Designing an antibody against peptidylprolyl isomerase

The target is peptidylprolyl isomerase: MIEGTGASPTVSDTVEVHYHGTLTDGTVFDSSVDRGATIKFGLGQVIKGWQEGLAMMKEGGKATLVIPSELAYGDNGSGGAVPPGATLKFEVELFKVNP

The starting antibody Fv, numbered sequentially along each chain: VH: QVQLPESGPRLVKPSETLSLTCSVSGESINRLQLAWTWIRQHPGKGLEWIGNILHNGETNYSPSLKTRLTISIDTSKNQFYLRLNSATAADTAVYYCARGWIISPLRGPYIGLMDVWGQGTTVTVSS VL: DIVMTQSPLSLPVTPGEPASISCRSSQSVNDSNGNNYLDWYLQKPGQSPQLLIYLASNRFSGVPDRFSGSGSGTYFTLKISRVEAEDVGVYYCMQSVHGTGTFGQGTKVEIK

Structure prediction before any mutation:
Amino acid sequence: MIEGTGASPTVSDTVEVHYHGTLTDGTVFDSSVDRGATIKFGLGQVIKGWQEGLAMMKEGGKATLVIPSELAYGDNGSGGAVPPGATLKFEVELFKVNP
Amino acid sequence: QVQLPESGPRLVKPSETLSLTCSVSGESINRLQLAWTWIRQHPGKGLEWIGNILHNGETNYSPSLKTRLTISIDTSKNQFYLRLNSATAADTAVYYCARGWIISPLRGPYIGLMDVWGQGTTVTVSS
Amino acid sequence: DIVMTQSPLSLPVTPGEPASISCRSSQSVNDSNGNNYLDWYLQKPGQSPQLLIYLASNRFSGVPDRFSGSGSGTYFTLKISRVEAEDVGVYYCMQSVHGTGTFGQGTKVEIK
Repeated sequence: MIEGTGASPTVSDTVEVHYHGTLTDGTVFDSSVDRGATIKFGLGQVIKGWQEGLAMMKEGGKATLVIPSELAYGDNGSGGAVPPGATLKFEVELFKVNP
Repeated sequence: QVQLPESGPRLVKPSETLSLTCSVSGESINRLQLAWTWIRQHPGKGLEWIGNILHNGETNYSPSLKTRLTISIDTSKNQFYLRLNSATAADTAVYYCARGWIISPLRGPYIGLMDVWGQGTTVTVSS
Repeated sequence: DIVMTQSPLSLPVTPGEPASISCRSSQSVNDSNGNNYLDWYLQKPGQSPQLLIYLASNRFSGVPDRFSGSGSGTYFTLKISRVEAEDVGVYYCMQSVHGTGTFGQGTKVEIK
């Protein structure tokens, strides 16, 4: 984990990140790194585990988020990408708050 | 390099089924983060989204086509398919397949980001 | 169904000058504050479409920074800060806020 030096985001903010998401068995279910570009999200519309995890980060930081299903997609999962009951692991790099 | 050639009959008779294949090369179709998509473009017109299919067989269909539409996937052949029943002249178009992406940190579904497209195949519905 | 309306439908431009294309949706493409499920595509003459912008303002990998997207809710804009000859073609917005897609009717950009 690398702690950043800049601002920490709140739920009302937009963040610019790279992320790499895997299931507990190592299967990739989503990755901005695989797409080759950072992505900007409004934190108000992401899963709760991201809202909580990124609020603890600062600009320039990197973290591993291990998100239990209750803070992600629960017993229903998310379409074909996230199976029911899945714990999600994200490597997240926070580049900017409100870019 | 990922490629998505479309194939199937160029001419379809009215009332028959329009059937197309998208053959995926350069990656496995059986990936959690991807949505395999069909789009068409009528002569001289804009793009029309038809539908998509995920690795697990879940589908999303255009409401205007859904009563005639089946999209299916065969992961062992690395292919996905379009069937449109009861074809009419209004189904004459260039048909594209495309790779879309699912963005999982969002709470609501986002199924787009179509970054790789096939070259398109023209299907004419005529007697 | 959500209707996507683009303006203008035809946009003649001089190379080196800016261009702006708008896209209006009949319903919000943001199901709460935050992210807008709105993408932009370019179809160059004789080619398949290519992705430019996703989630309203994210530039796809390899897309030049002269392209930018903005807007929220029901009104979105694609801007080209300095048009180049290879930017000609038909630009489409697409919404996907409820898991099915709808394209706008397209904006043809051409050199005058």

All structures and binding effects described here come from computational prediction, not from experiment.

Q: What happens when VH glutamate 58 goes to lysine and VH arginine 107 to alanine?

A: Predicted affinity is essentially unchanged, and the starting design remains the parent sequence. Ala107 gives up the arginine's hydrogen bonds to target Gly44 and Gln45 and its packing on Val46, while Lys58 loses only a faint contact. VL Asn33 and Asn35 form new hydrogen bonds with target Gln45, which may compensate.

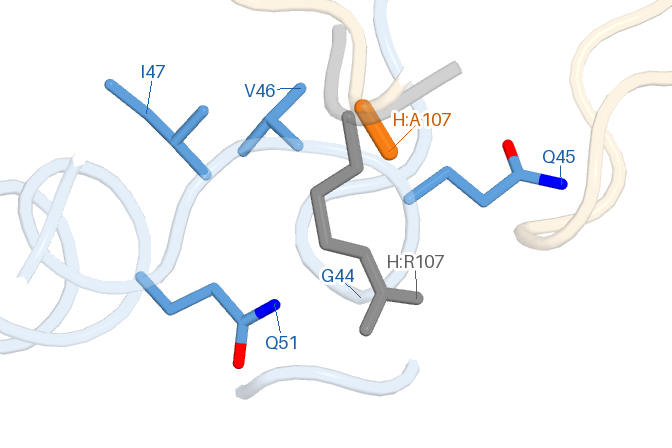
VH arginine 107 to alanine near target Gly44, Gln45 and Val46, with the old side chain gray, the new one orange and target residues blue. Only one of the repeated predictions is pictured each time, with dashes for its possible hydrogen bonds; the text follows the consensus of the predictions, so the two can differ.

Q: How does a variant fare with VH glutamate 58 to methionine, VH leucine 113 to asparagine and VL leucine 55 to phenylalanine?

A: It shows a large predicted loss and is dropped. In the parent, Leu113 packs against target Arg35, while Glu58 and Leu55 only graze the target. The variant cannot be placed reliably, so its contacts offer no explanation.

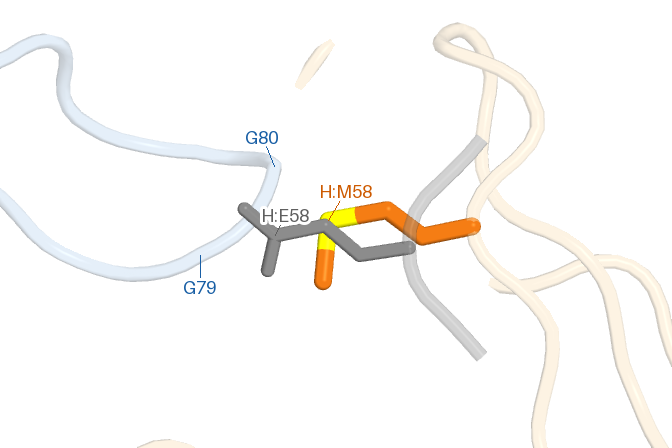
VH glutamate 58 to methionine beside target Gly79 and Gly80.

Q: What follows from VH asparagine 56 to serine, isoleucine 103 to tyrosine and leucine 106 to phenylalanine?

A: Predicted affinity decreases sharply, so the parent stays. Ile103 and Leu106, in CDR-H3, both rest on target Phe41, and Ile103 also meets Arg35 and Ile39; Asn56 is peripheral. Two aromatic rings might crowd this surface, but there is no dependable modelled complex to check.

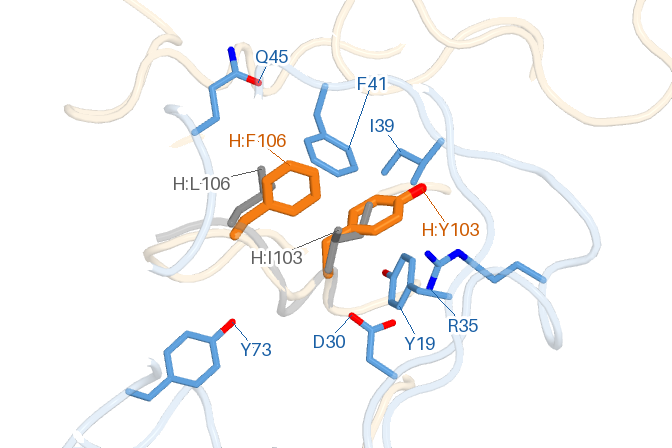
VH leucine 106 to phenylalanine and isoleucine 103 to tyrosine around target Arg35, Ile39 and Phe41.

Q: What is the effect of VH leucine 32 to phenylalanine, tryptophan 101 to phenylalanine and leucine 106 to glutamine?

A: This is a poorer predicted binder and is set aside. Phe32 extends the leucine's packing on target Thr27, Phe29 and Ala81 to Leu23 and Pro83, and positions 101 and 106 keep their partners. VH Arg107 stops packing on target Gln45. Placing polar glutamine against target Phe41 may be costly, though no substitution is isolated.

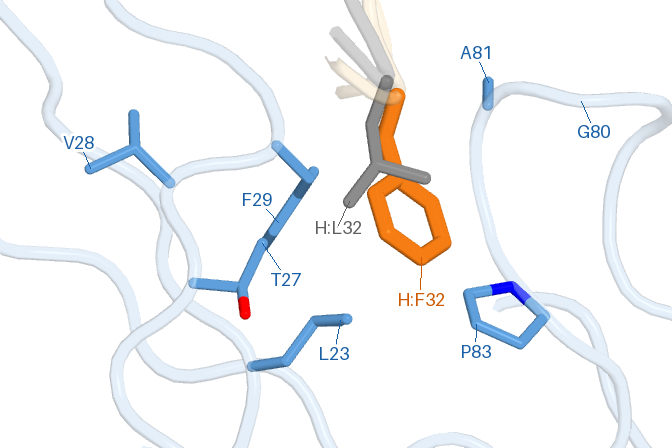
VH leucine 32 to phenylalanine among target Leu23, Thr27, Phe29, Ala81 and Pro83.

Q: What does VH glutamate 58 to asparagine do alone?

A: Predicted binding holds level, and the parent is retained. The glutamate only brushes target Gly79 and Gly80, and asparagine makes no lasting contact, suggesting that this CDR-H2 charge contributes little.

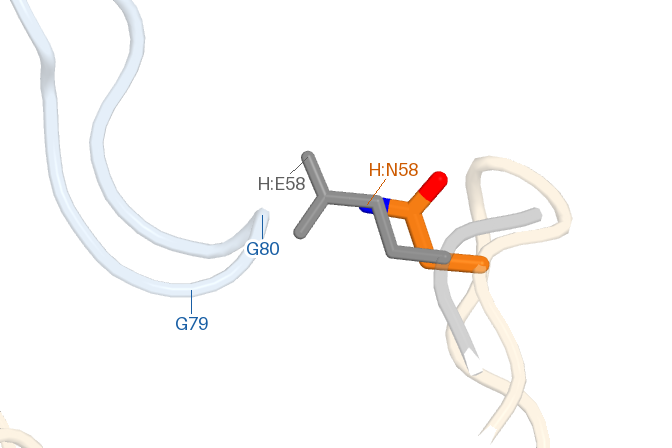
VH glutamate 58 to asparagine near target Gly79 and Gly80.

Q: How do VH leucine 32 to isoleucine, VH isoleucine 103 to glutamine and VL asparagine 35 to serine combine?

A: They are predicted to diminish binding greatly and are discarded. All three original residues pack against the target, with Asn35 on its Gln45. Losing the hydrophobic side chain at 103 is a plausible cause, but no reliable binding arrangement emerges to confirm it.

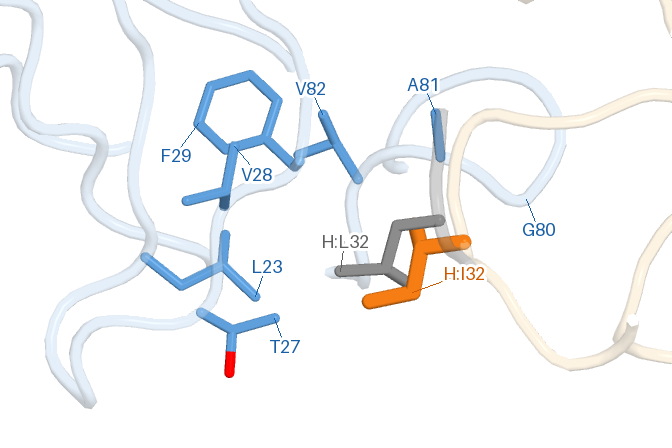
VH leucine 32 to isoleucine near target Thr27, Phe29 and Ala81.

Q: What comes of VH serine 104 to glutamine with VL asparagine 30 to histidine?

A: The result is a predicted gain, and this variant becomes the parent. Gln104 keeps the backbone hydrogen bonds to target Asp30 and Tyr73. Its longer side chain trades serine's hydrogen bond with Asp30 for one with Ser78 and also reaches Val82. VL position 30 has no steady contact either way, so glutamine is the likelier contributor.

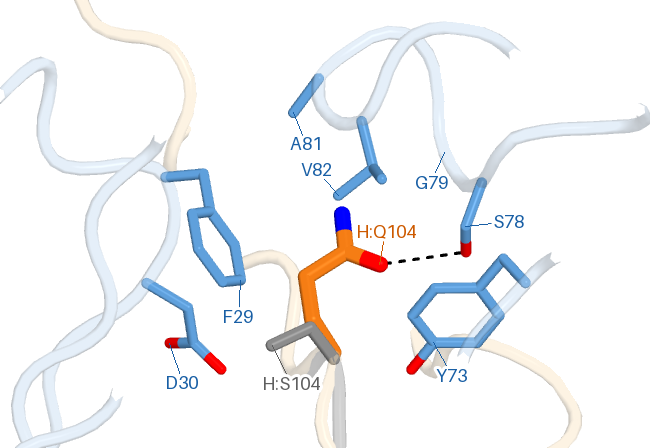
VH serine 104 to glutamine among target Phe29, Asp30, Tyr73, Ser78 and Val82.

Q: What about VH arginine 31 to leucine, leucine 54 to phenylalanine and isoleucine 102 to threonine?

A: There is no appreciable predicted change, and the parent stands. Leu31 forfeits a salt bridge to target Asp34, and VH Ile103 loses packing on target Arg35 and Phe41. Phe54 settles against target Gly80, while Thr102 makes only light contacts. The changes may cancel.

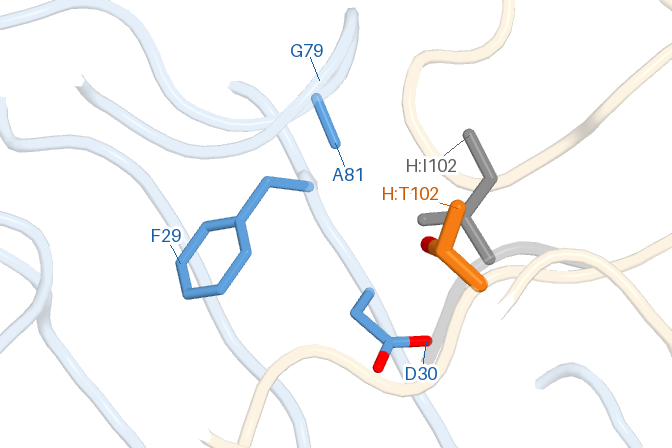
VH isoleucine 102 to threonine near target Phe29, Asp30, Gly79 and Ala81.

Q: What happens with VH glutamine 33 to leucine?

A: Predicted affinity decreases steeply, and the substitution is rejected. Leucine still packs on target Phe29 and Asp30 but cannot make glutamine's hydrogen bonds to Asp34 and the Ser31 backbone. Its CDR-H1 neighbours suffer too: Arg31 loses its salt bridge, and Leu32 leaves target Thr27 and Phe29. A sizeable, wholly nonpolar side chain may suit this acidic edge poorly.

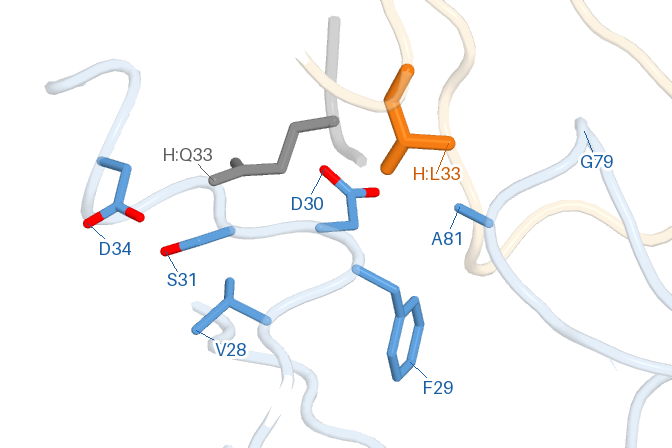
VH glutamine 33 to leucine beside target Phe29, Asp30, Ser31 and Asp34.

Q: How does VH leucine 106 to valine fare alongside VH proline 109 to valine?

A: The pair is a much poorer predicted binder and is not kept. The shorter Val106 holds target Phe41 but no longer reaches Gln45. Val109 packs on target Ser78 and Gly79, while VH Gln104 loses its packing on Ser78. Replacing the rigid proline may also loosen CDR-H3.

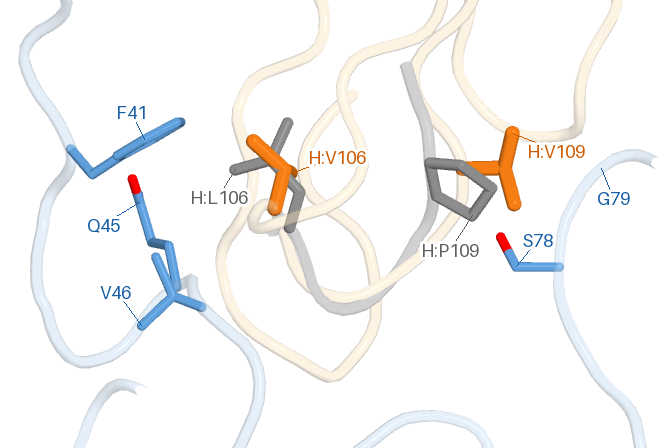
VH leucine 106 to valine and proline 109 to valine with target Phe41, Gln45, Ser78 and Gly79.

Q: What results from VH isoleucine 102 to asparagine, leucine 106 to glutamine and arginine 107 to valine?

A: A large predicted loss leaves the parent in place. Asn102 gains a hydrogen bond to the backbone of target Gly79, and Val107 preserves arginine's contacts. As in the previous variant, however, position 106 loses packing on target Gln45 and VH Gln104 loses it on Ser78, hinting that these contacts matter.

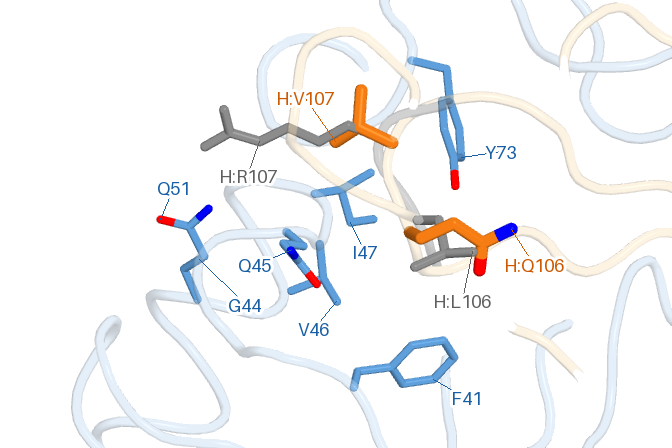
VH arginine 107 to valine and leucine 106 to glutamine near target Phe41, Gln45, Val46 and Ile47.

Q: What is the outcome of VH glutamine 33 to threonine, VL asparagine 33 to aspartate and VL tyrosine 54 to phenylalanine?

A: Together they are predicted to boost binding, and all three enter the parent. Thr33 packs on target Phe29 and Asp30 without glutamine's hydrogen bonds, so those bonds appear dispensable; being small and polar, it may fit better than leucine. Phe54 keeps the contact with target Ile39, and VL Asp33 makes no steady contact. VH Leu54 and Arg107 gain packing on target Gly79 and Gln45, respectively, but the credit cannot be assigned.

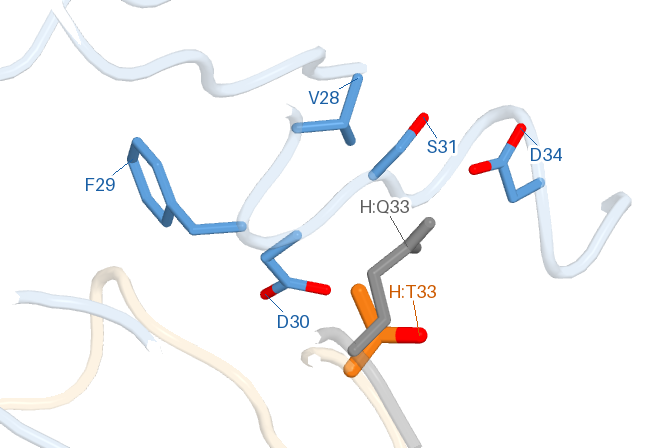
VH glutamine 33 to threonine beside target Phe29, Asp30, Ser31 and Asp34.

Q: What does VH isoleucine 102 to asparagine do by itself?

A: Predicted affinity decreases, so isoleucine stays. In this parent it packs on target Gly79, whereas asparagine merely skims Asp30 and Ser78. A branched side chain probably covers the flat glycine surface better than an amide.

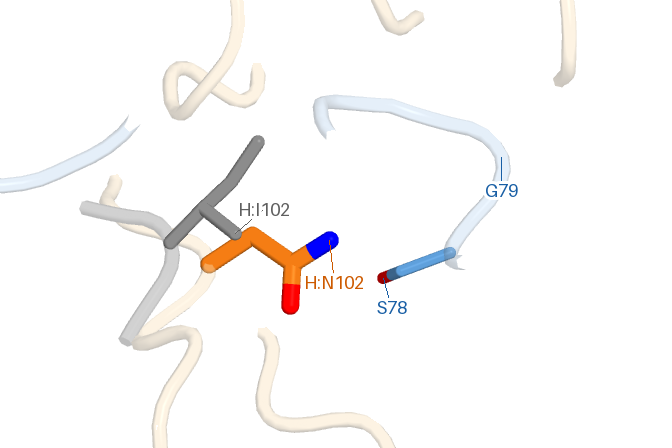
VH isoleucine 102 to asparagine near target Ser78 and Gly79.

Q: How do VH arginine 31 to lysine and proline 105 to asparagine perform?

A: They bring a predicted loss and are not adopted. Neither residue at 31 makes steady contact here. Pro105 sits in a pocket lined by target Tyr19, Phe41, Val46 and Trp50. Asparagine adds hydrogen bonds to Trp50 and Asp30 but loses packing on Tyr19 and Val46, probably a poor trade in such nonpolar surroundings.

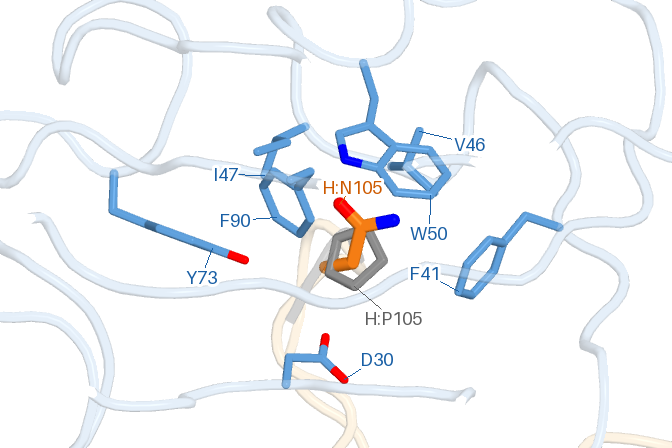
VH proline 105 to asparagine among target Asp30, Phe41, Val46 and Trp50.

Q: What follows from VH leucine 32 to tryptophan?

A: The substitution is predicted to diminish binding, and leucine remains. In this parent, leucine packs only on target Ala81, while tryptophan also covers Thr27, Val28 and Phe29. The contacts do not explain the loss, though phenylalanine here also touched more of the target in a poorer predicted binder.

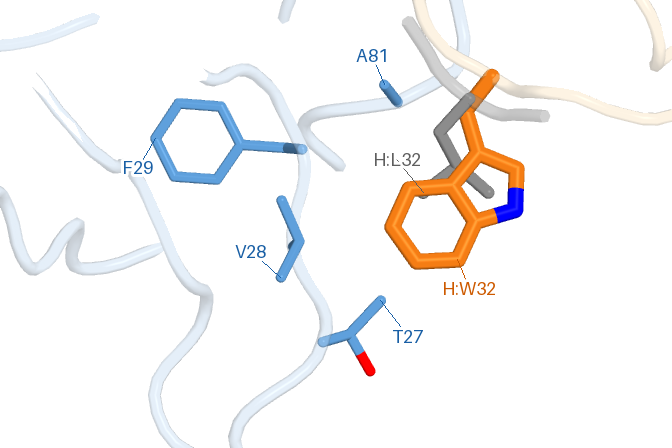
VH leucine 32 to tryptophan against target Thr27, Val28, Phe29 and Ala81.

Q: What is the effect of VH proline 105 to leucine?

A: Predicted affinity increases, making this the new parent. Leucine retains proline's pocket contacts and backbone hydrogen bond with target Ile47, and adds packing on Ile47 and Phe90. Its backbone, which unlike proline's has an NH, also hydrogen-bonds to target Asp30. Asparagine made that bond too, so fuller hydrophobic filling is the likelier reason.

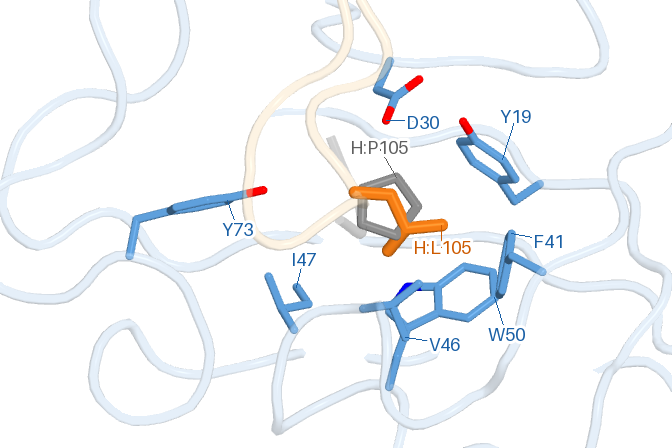
VH proline 105 to leucine among target Tyr19, Asp30, Phe41, Val46, Ile47 and Trp50.

Q: What happens when VH leucine 105 goes to phenylalanine?

A: This gives a predicted loss, so leucine is kept. The ring preserves the backbone hydrogen bonds and most pocket contacts, but exchanges packing on target Ile47 for Ile39. A rigid, flat side chain may match the cavity less well.

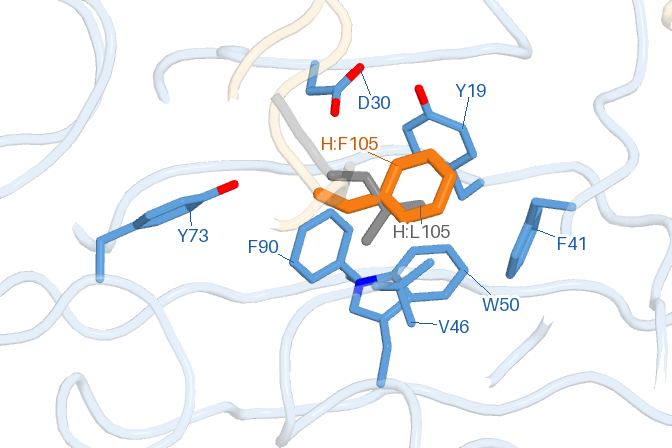
VH leucine 105 to phenylalanine among target Tyr19, Phe41, Val46, Trp50 and Phe90.

The best design carries VH Thr33, Gln104 and Leu105 with VL His30, Asp33 and Phe54, and is a far better predicted binder than the start: VH: QVQLPESGPRLVKPSETLSLTCSVSGESINRLTLAWTWIRQHPGKGLEWIGNILHNGETNYSPSLKTRLTISIDTSKNQFYLRLNSATAADTAVYYCARGWIIQLLRGPYIGLMDVWGQGTTVTVSS VL: DIVMTQSPLSLPVTPGEPASISCRSSQSVHDSDGNNYLDWYLQKPGQSPQLLIFLASNRFSGVPDRFSGSGSGTYFTLKISRVEAEDVGVYYCMQSVHGTGTFGQGTKVEIK

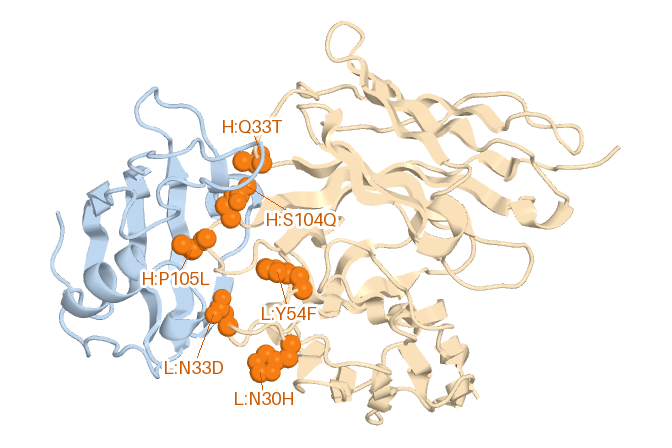
The final complex, with the target pale blue, the binder pale orange and side chains that differ from the start as orange spheres.

Against this target, the predictions favor a CDR-H3 anchored in the pocket formed by target Tyr19, Phe41, Val46, Ile47, Trp50 and Phe90. Leucine at VH 105 suits it better than proline or phenylalanine. Beside it, they favor glutamine at VH 104 reaching target Ser78, aliphatic side chains at VH 102, 103 and 106, and backbone hydrogen bonds from the loop to target Asp30, Gln45, Ile47 and Tyr73.

At the rim, the favored design places VH Leu32 and a small, polar Thr33 against target Phe29, and VL Phe54 against target Ile39. VH 58 and the side chain at VH 107 appear more tolerant. The predictions argue against aromatic bulk at VH 32, leucine at VH 33 and asparagine at VH 102. Judging from combined substitutions, replacing VH Ile103 or Leu106, or putting a polar residue in the pocket, is also best avoided.